# Shaping an antibody against a DUF3768 protein

The target, a DUF3768 domain-containing protein from Alphaproteobacteria: METQGRADPQARIRQLNDQFRKLGIGNGSTMITPGIMEKGHVFMMAALLAVRTFNDFTNGNDPYGEHDFGAFTMGGERLFFKLDYYDHSLQAHSPNAADAAVTHRVLTIMLASEY

The starting antibody Fv: VH: EVQLQESGPSLVKPSQTLSLTCSVTGDSVTSILWSWIRKFPGNKLEYMGYIIDSGETYYHPSLKSRISITRDTSKNQYYLQLNSVTTEDTATYYCARFRLDYWGQGTSVTVSS VL: DIVLTQSPATLSVTPGDSVSLSCRASQSIIHHLHWYQQKSHESPRLLIKYANTLLSGIPSRFSGSGSGTDFTLSINSVETEDFGMYFCQQDKIKPTTFGGGTKLEIK

Backbone model:
Amino acid sequence: METQGRADPQARIRQLNDQFRKLGIGNGSTMITPGIMEKGHVFMMAALLAVRTFNDFTNGNDPYGEHDFGAFTMGGERLFFKLDYYDHSLQAHSPNAADAAVTHRVLTIMLASEY
Amino acid sequence: EVQLQESGPSLVKPSQTLSLTCSVTGDSVTSILWSWIRKFPGNKLEYMGYIIDSGETYYHPSLKSRISITRDTSKNQYYLQLNSVTTEDTATYYCARFRLDYWGQGTSVTVSS
Amino acid sequence: DIVLTQSPATLSVTPGDSVSLSCRASQSIIHHLHWYQQKSHESPRLLIKYANTLLSGIPSRFSGSGSGTDFTLSINSVETEDFGMYFCQQDKIKPTTFGGGTKLEIK
Repeated sequence: METQGRADPQARIRQLNDQFRKLGIGNGSTMITPGIMEKGHVFMMAALLAVRTFNDFTNGNDPYGEHDFGAFTMGGERLFFKLDYYDHSLQAHSPNAADAAVTHRVLTIMLASEY
Repeated sequence: EVQLQESGPSLVKPSQTLSLTCSVTGDSVTSILWSWIRKFPGNKLEYMGYIIDSGETYYHPSLKSRISITRDTSKNQYYLQLNSVTTEDTATYYCARFRLDYWGQGTSVTVSS
Repeated sequence: DIVLTQSPATLSVTPGDSVSLSCRASQSIIHHLHWYQQKSHESPRLLIKYANTLLSGIPSRFSGSGSGTDFTLSINSVETEDFGMYFCQQDKIKPTTFGGGTKLEIK
């Protein structure tokens, strides 16, 4: 017997994204671009913390309500982060980003110039 | 609803400066990132560059010496300036929002003597 | 630069036919391939992001598949409003590049 889900898929995606970004909960990995790494270890650690605590989502940067992109200024640099949804092989897009069991989340932190 | 509209001259002479305006409604030009893209005869598209919410700009390396993107937040507009044009700059020019989900209609520009 | 090769260049069909449009990348872009529709005298319209994710408001007769280098846009039972140009775009490897397009036209 098939059970119908009641959750809004975009709200579930947002929740899973926030859980991974803020708490490290769920299957995923964090990628730091060369531009961030070249700024040094202190800058990199500050960027990781800023991404974890980020909550400034607007209709302009988050029109679909997924919390999968953010932008902020730190240390005189404009930074972006994004979440990307892979299958477990990391060779294709997730079959269902609202289903944590089939999704590997990749959080990428970058300079705006690397976008 | 977000809408973008390009405006500017349809004919520019070689060696002159091409100047285009993108007028934005339904969103602010201080929102994240705004792009210029062009389509050459034969349907080849080129991503030209962008301006981000801080006002910083980033350009395709092949255009870096000739291109300028600016904005006027009081008019909610952003601009393309392309210096020293040649016939190879003949194209339809588009403005587009972050993630390329909204584009303008495009404006056709011919560079000819 | 990543070259995106679309085929066929032109596809002539009758409304009701089902079609597949191809986009091939010169090297792997995993799933960072997006599909656009552009009708005559209109703005480009994003249909599918990340190879397989249909945007809100796009008819379910459109679907996307593929990963790596080979990608397909499928239209199940073409309608008269579907005729126009279709192009793919990648943003995995800078600079962002676009395919040359496939023209879908009435037979």

The target's site combines aromatic side chains (Phe69, Tyr86, His93, Tyr115) with charged ones (Asp68, Arg78, Asp84), spread over strands and loops. Numbering runs sequentially along each chain, not by an antibody scheme.

All structures and binding outcomes here are computed, not measured. Each candidate is built from and compared with the current lead, initially the starting antibody.

## 1. What do heavy-chain Leu33 to Ile and Phe98 to Tyr do?

Prediction: The modelled interaction is about as strong, so neither is kept. Ile33 still meets target Tyr115 and adds Phe80. Heavy-chain Tyr98 stays against target Phe69 but trades Tyr115 for Pro63. These conservative substitutions seem merely to redistribute the packing.

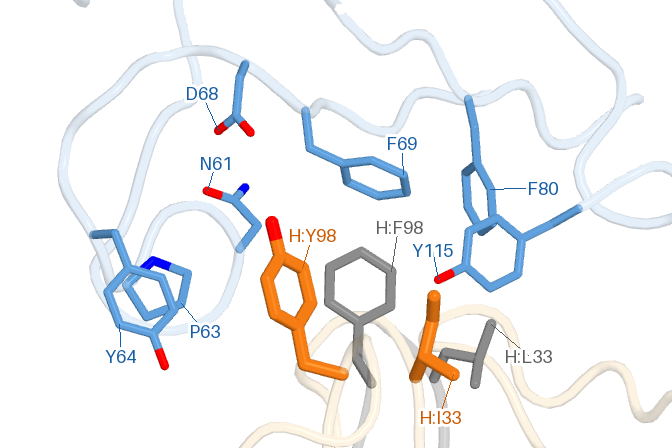
Heavy-chain Leu33 to Ile and Phe98 to Tyr, old side chains gray and new orange, with target residues including Pro63, Phe69, Phe80 and Tyr115 in blue. Each close-up shows one of several predicted models, with close polar atoms joined by dashes; the description keeps to bonds found in a majority of the models.

## 2. How does light-chain His31 to Met fare?

Prediction: Modelled binding barely changes, and the lead stands. In CDR-L1, histidine hydrogen-bonds to target Asp84 and the His93 backbone. Methionine gives up those bonds but rests against target Asp84, Tyr86, Ala92 and His93, suggesting that nonpolar contact can compensate.

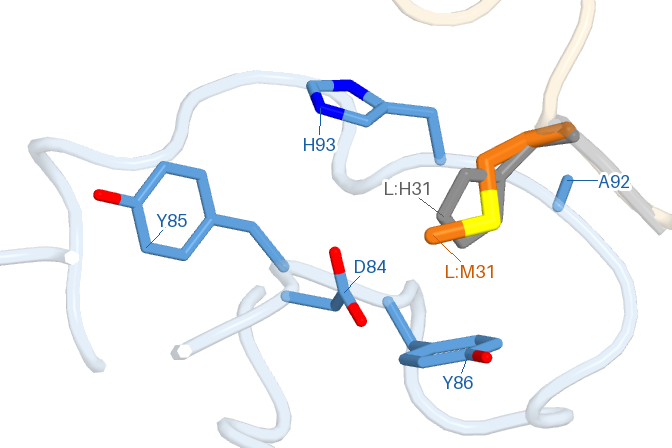
Light-chain His31 to Met beside target Asp84, Tyr86, Ala92 and His93.

## 3. What about light-chain His31 to Phe?

Prediction: This candidate is a better predicted binder and becomes the current lead. Phenylalanine also forgoes the hydrogen bonds and touches the same target residues as methionine. Its flat, nonpolar ring probably suits target Tyr86 and His93 better than a flexible chain or a smaller polar ring does.

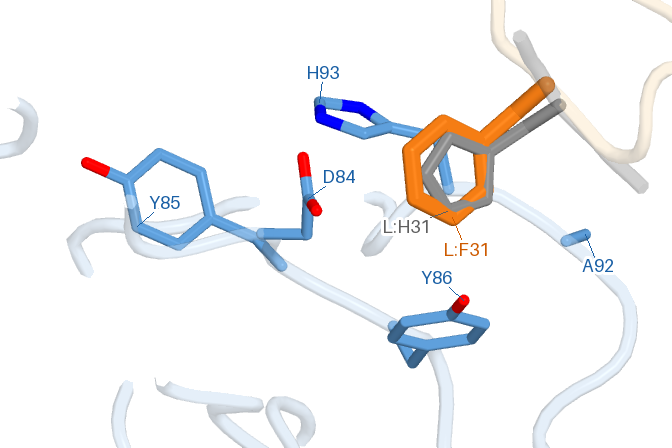
Light-chain His31 to Phe against target Asp84, Tyr86, Ala92 and His93.

## 4. What follows from heavy-chain Tyr58 to Ile?

Prediction: Binding is about equally likely, by the model, and tyrosine stays. This CDR-H2 residue lies against target Ser113 and hydrogen-bonds to its backbone. Isoleucine makes no lasting target contact, so that interaction appears dispensable.

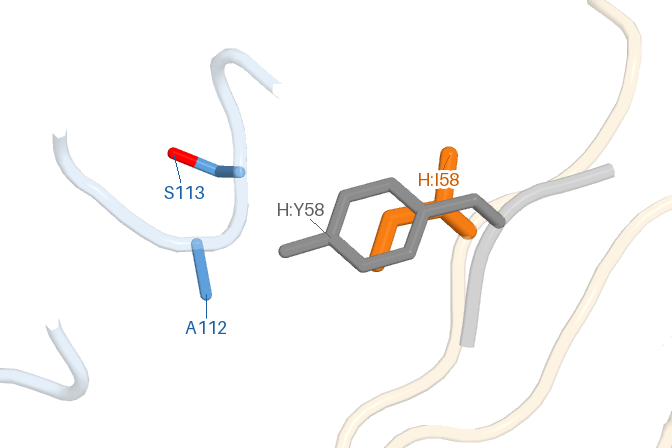
Heavy-chain Tyr58 to Ile near target Ala112 and Ser113.

## 5. How do heavy-chain Arg99 to Gln and light-chain Thr53 to Ile fare?

Prediction: The modelled interaction gets weaker, and the pair is dropped. In CDR-H3, glutamine loses arginine's salt bridge to target Asp68 and only grazes Tyr115. In CDR-L2, isoleucine replaces a hydrogen bond to target His93 with packing, and light-chain Asn52 also loses its bond to that histidine. Lost polar pairing at either site could be responsible.

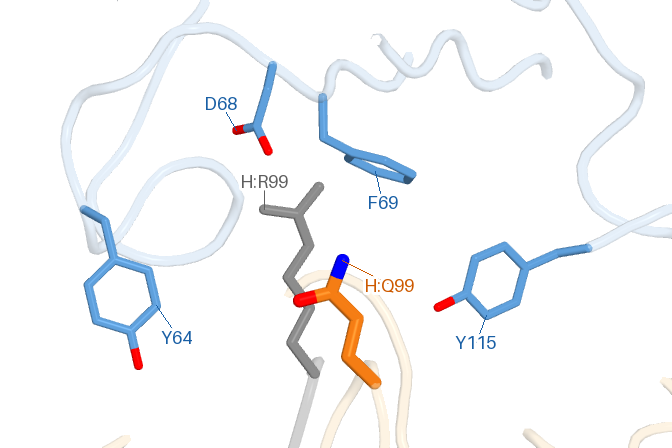
Heavy-chain Arg99 to Gln near target Tyr64, Asp68, Phe69 and Tyr115.

## 6. What do heavy-chain Ser31 to Ala and Ile32 to Pro do?

Prediction: Together they are predicted to stabilize the complex, and both join the lead. Alanine touches target Gly60, as serine does. Proline retains isoleucine's contacts with target Asn61 and Phe69, adds Phe80, and may stiffen CDR-H1. Nearby, heavy-chain Thr30 gains a hydrogen bond to target Thr58. Neither substitution can be credited alone.

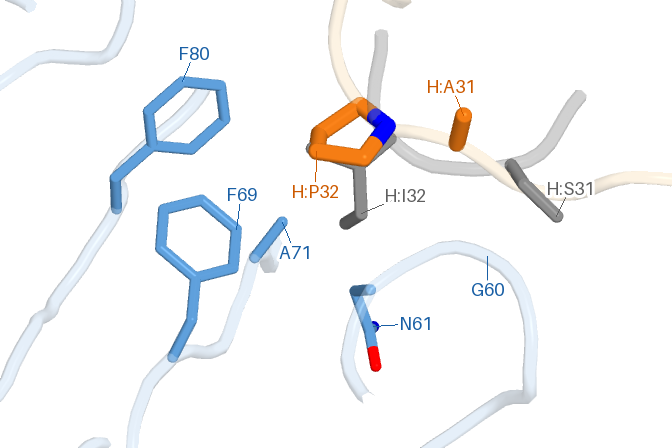
Heavy-chain Ser31 to Ala and Ile32 to Pro beside target Gly60, Asn61, Phe69 and Phe80.

## 7. What happens with heavy-chain Pro32 to Ala?

Prediction: The result is a poorer predicted binder, so proline remains. Alanine touches target Gly60 in place of Asn61, Phe69 and Phe80. Proline's ring therefore seems to contribute, through packing, loop shape or both.

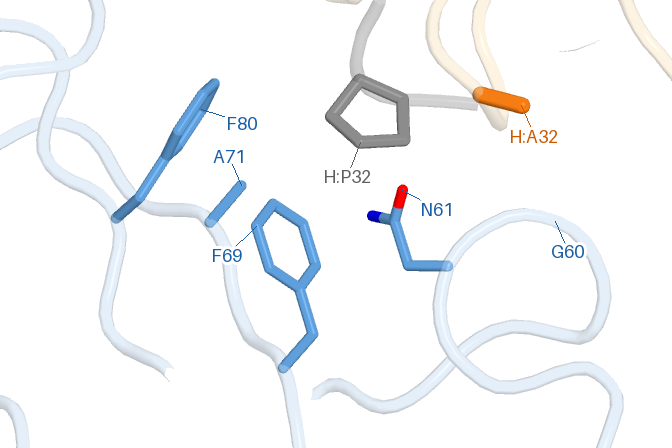
Heavy-chain Pro32 to Ala near target Gly60, Asn61, Phe69 and Phe80.

## 8. What about heavy-chain Thr30 to Glu, Asp53 to Gly and Arg97 to Gly?

Prediction: By the model, this candidate is less likely to bind, and it is set aside. The substitutions remove, respectively, a hydrogen bond to target Thr58, a salt bridge to target Arg78 and packing against target Pro63. The glycines may also loosen their loops, but the individual costs cannot be separated.

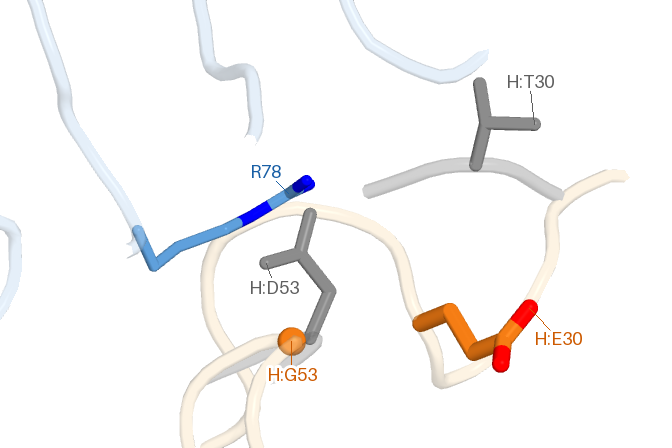
Heavy-chain Thr30 to Glu and Asp53 to Gly near target Arg78, with the old binder overlaid on the new pose.

## 9. How do heavy-chain Ala31 to Tyr and Arg99 to Phe fare?

Prediction: They are predicted to destabilize the complex and are not kept. Tyrosine contacts target Asn61 instead of Gly60. Phenylalanine lies against target Phe69 and Lys82 but cannot pair with Asp68. Candidate 5 also loses this salt bridge, which suggests it matters, though neither candidate isolates it.

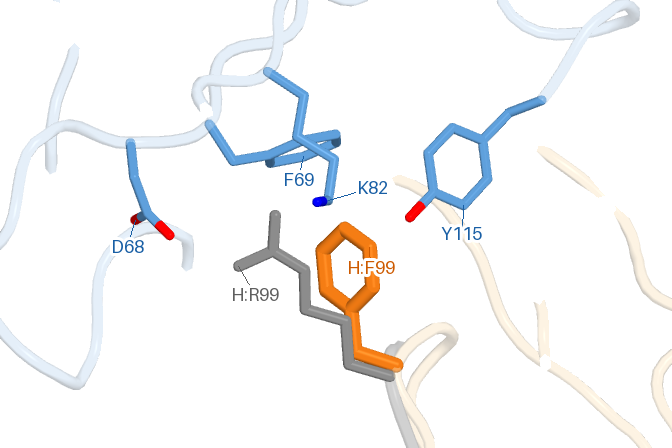
Heavy-chain Arg99 to Phe among target Asp68, Phe69, Lys82 and Tyr115.

## 10. What do heavy-chain Asp101 to Tyr and light-chain Phe31 to Leu do?

Prediction: The modelled interaction gets much weaker, leaving the lead unchanged. In CDR-H3, tyrosine loses aspartate's hydrogen bond to target Tyr64, while touching that residue and Pro63. Leucine keeps target Ala92 and His93 but loses Tyr86. The bulkier tyrosine, the missing phenyl ring or both could be at fault.

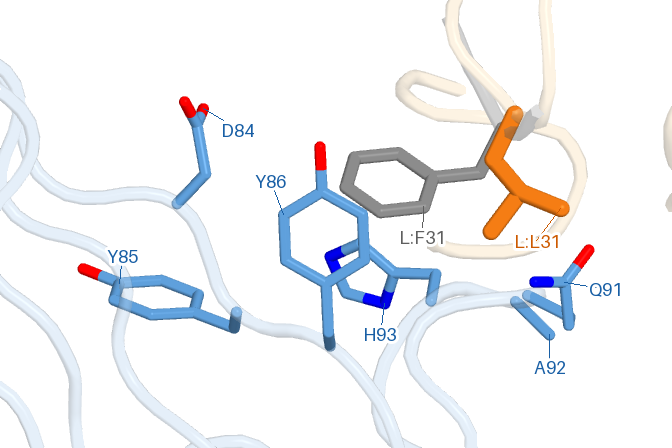
Light-chain Phe31 to Leu near target Tyr86, Gln91, Ala92 and His93.

## 11. What follows from heavy-chain Phe98 to Gly?

Prediction: This is a far poorer predicted binder and is discarded. Phenylalanine sits against target Phe69 and Tyr115, whereas glycine has no persistent contact. Removing the ring probably leaves a gap in this aromatic cluster. Tyrosine, tolerated in candidate 1, preserves a ring there.

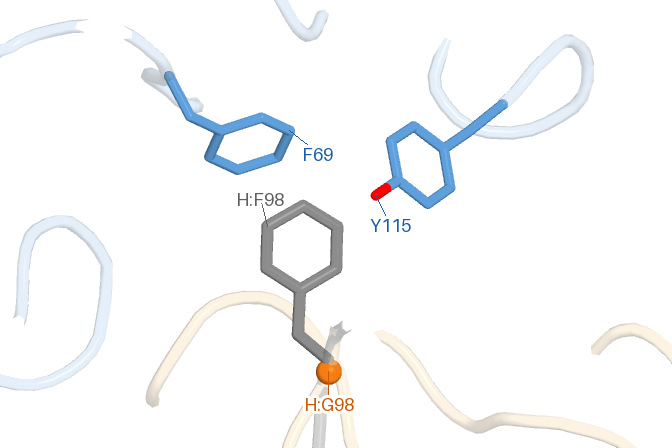
Heavy-chain Phe98 to Gly beside target Phe69 and Tyr115.

## 12. How does light-chain Ile30 to Val fare?

Prediction: The complex's predicted stability is essentially unchanged, and isoleucine stays. Both branched side chains reach target Gln91, so isoleucine's extra carbon seems to add little.

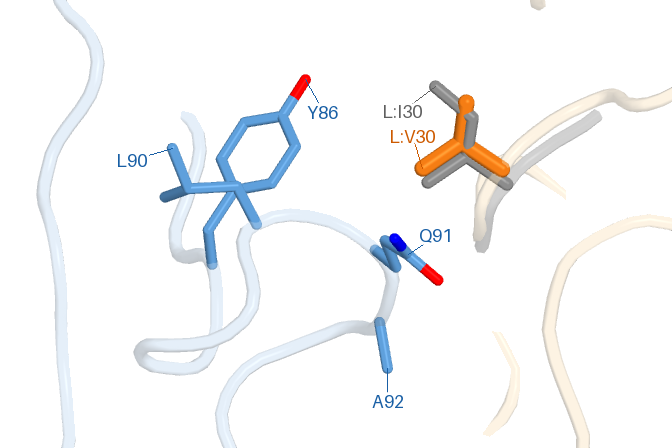
Light-chain Ile30 to Val near target Tyr86, Gln91 and Ala92.

## 13. What happens with heavy-chain Asp53 to Trp?

Prediction: Modelled binding holds roughly level, and the current lead stands. Tryptophan gives up the salt bridge and spreads across target Ala71, Phe72, Arg78 and Phe80. Broader packing plausibly offsets the lost charge pair.

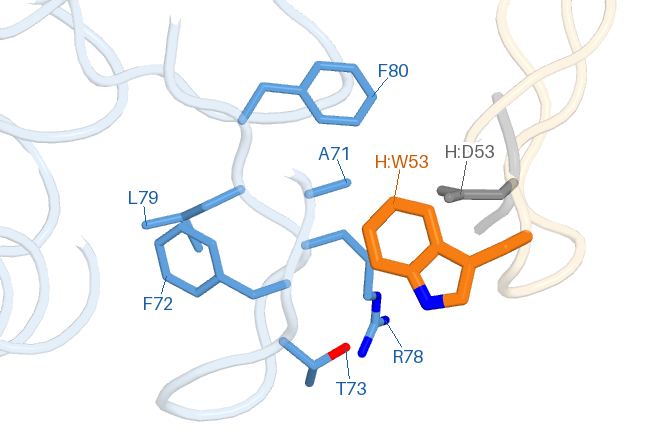
Heavy-chain Asp53 to Trp against target Ala71, Phe72, Arg78 and Phe80.

## 14. What about heavy-chain Ser54 to Lys and light-chain Phe31 to Leu?

Prediction: Binding becomes far less likely, by the model, and neither is retained. Lysine touches target Arg78, as serine does, but brings like charges together. Leucine keeps target Tyr86, Ala92 and His93 this time, so its contacts reveal no penalty. Repulsion is a plausible cause, though leucine's presence in candidate 10 makes it suspect too.

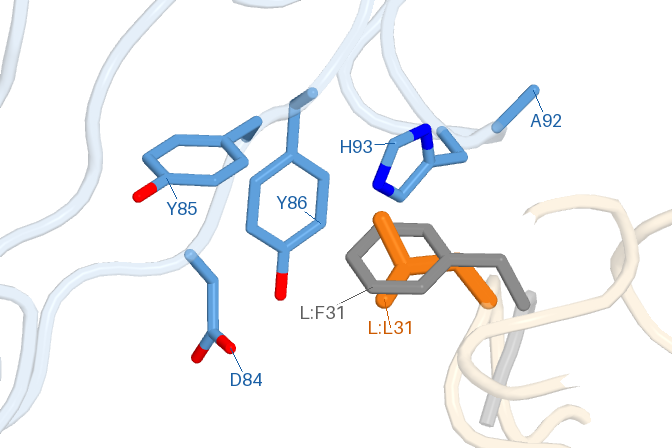
Light-chain Phe31 to Leu beside target Tyr86, Ala92 and His93.

## 15. What do heavy-chain Val29 to Asp, Glu56 to Ile and Asp101 to Leu do?

Prediction: The modelled interaction gets stronger, and all three enter the lead. Neither valine nor aspartate at heavy-chain position 29 steadily contacts the target. Isoleucine settles against target Ser113, which glutamate only brushes. Leucine loses the hydrogen bond to target Tyr64 but covers both it and Pro63. Added nonpolar packing may explain the gain, though no substitution is tested alone.

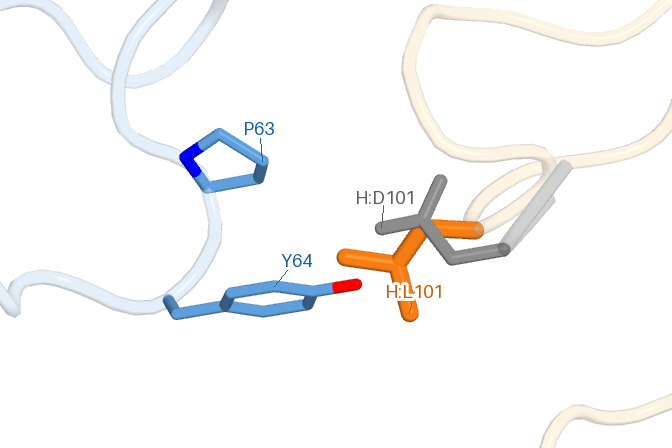
Heavy-chain Asp101 to Leu beside target Pro63 and Tyr64.

## The resulting design

Candidate 15 is the best overall and a far better predicted binder than the start. It carries light-chain His31 to Phe, plus heavy-chain Val29 to Asp, Ser31 to Ala, Ile32 to Pro, Glu56 to Ile and Asp101 to Leu. Its interface is modelled with confidence.

Final sequence: VH: EVQLQESGPSLVKPSQTLSLTCSVTGDSDTAPLWSWIRKFPGNKLEYMGYIIDSGITYYHPSLKSRISITRDTSKNQYYLQLNSVTTEDTATYYCARFRLLYWGQGTSVTVSS VL: DIVLTQSPATLSVTPGDSVSLSCRASQSIIFHLHWYQQKSHESPRLLIKYANTLLSGIPSRFSGSGSGTDFTLSINSVETEDFGMYFCQQDKIKPTTFGGGTKLEIK

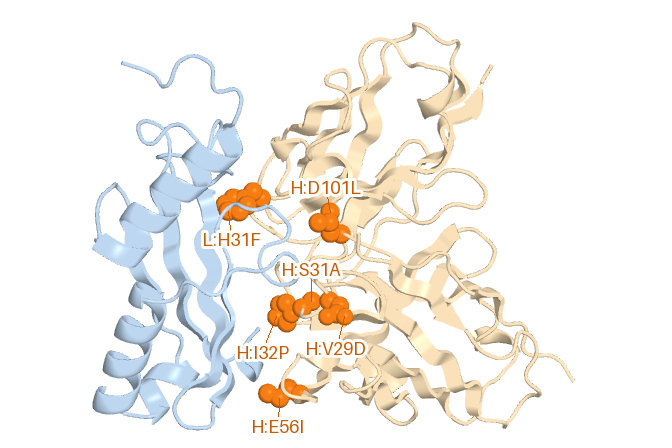
The whole final complex, target pale blue and antibody pale orange, with side chains that differ from the start as orange spheres.

## What this target wants

The predictions most clearly favor rings against the target's aromatic patches: light-chain Phe31 on target Tyr86 and His93, heavy-chain Pro32 on target Phe69 and Phe80, and heavy-chain Phe98 on target Phe69.

Less directly, combined substitutions favor heavy-chain Arg99 opposite target Asp68, hydrogen bonds from light-chain Asn52 and Thr53 to target His93, and aliphatic side chains at heavy-chain positions 56 and 101. Heavy-chain position 53 accepts either an acid or a broad aromatic beside target Arg78, while heavy-chain 58 and light-chain 30 tolerate the smaller side chains tried.

The predictions argue against trimming heavy-chain Pro32 or Phe98. More tentatively, they disfavor removing the charge at heavy-chain 99, putting leucine at light-chain 31, or placing a positive charge next to target Arg78.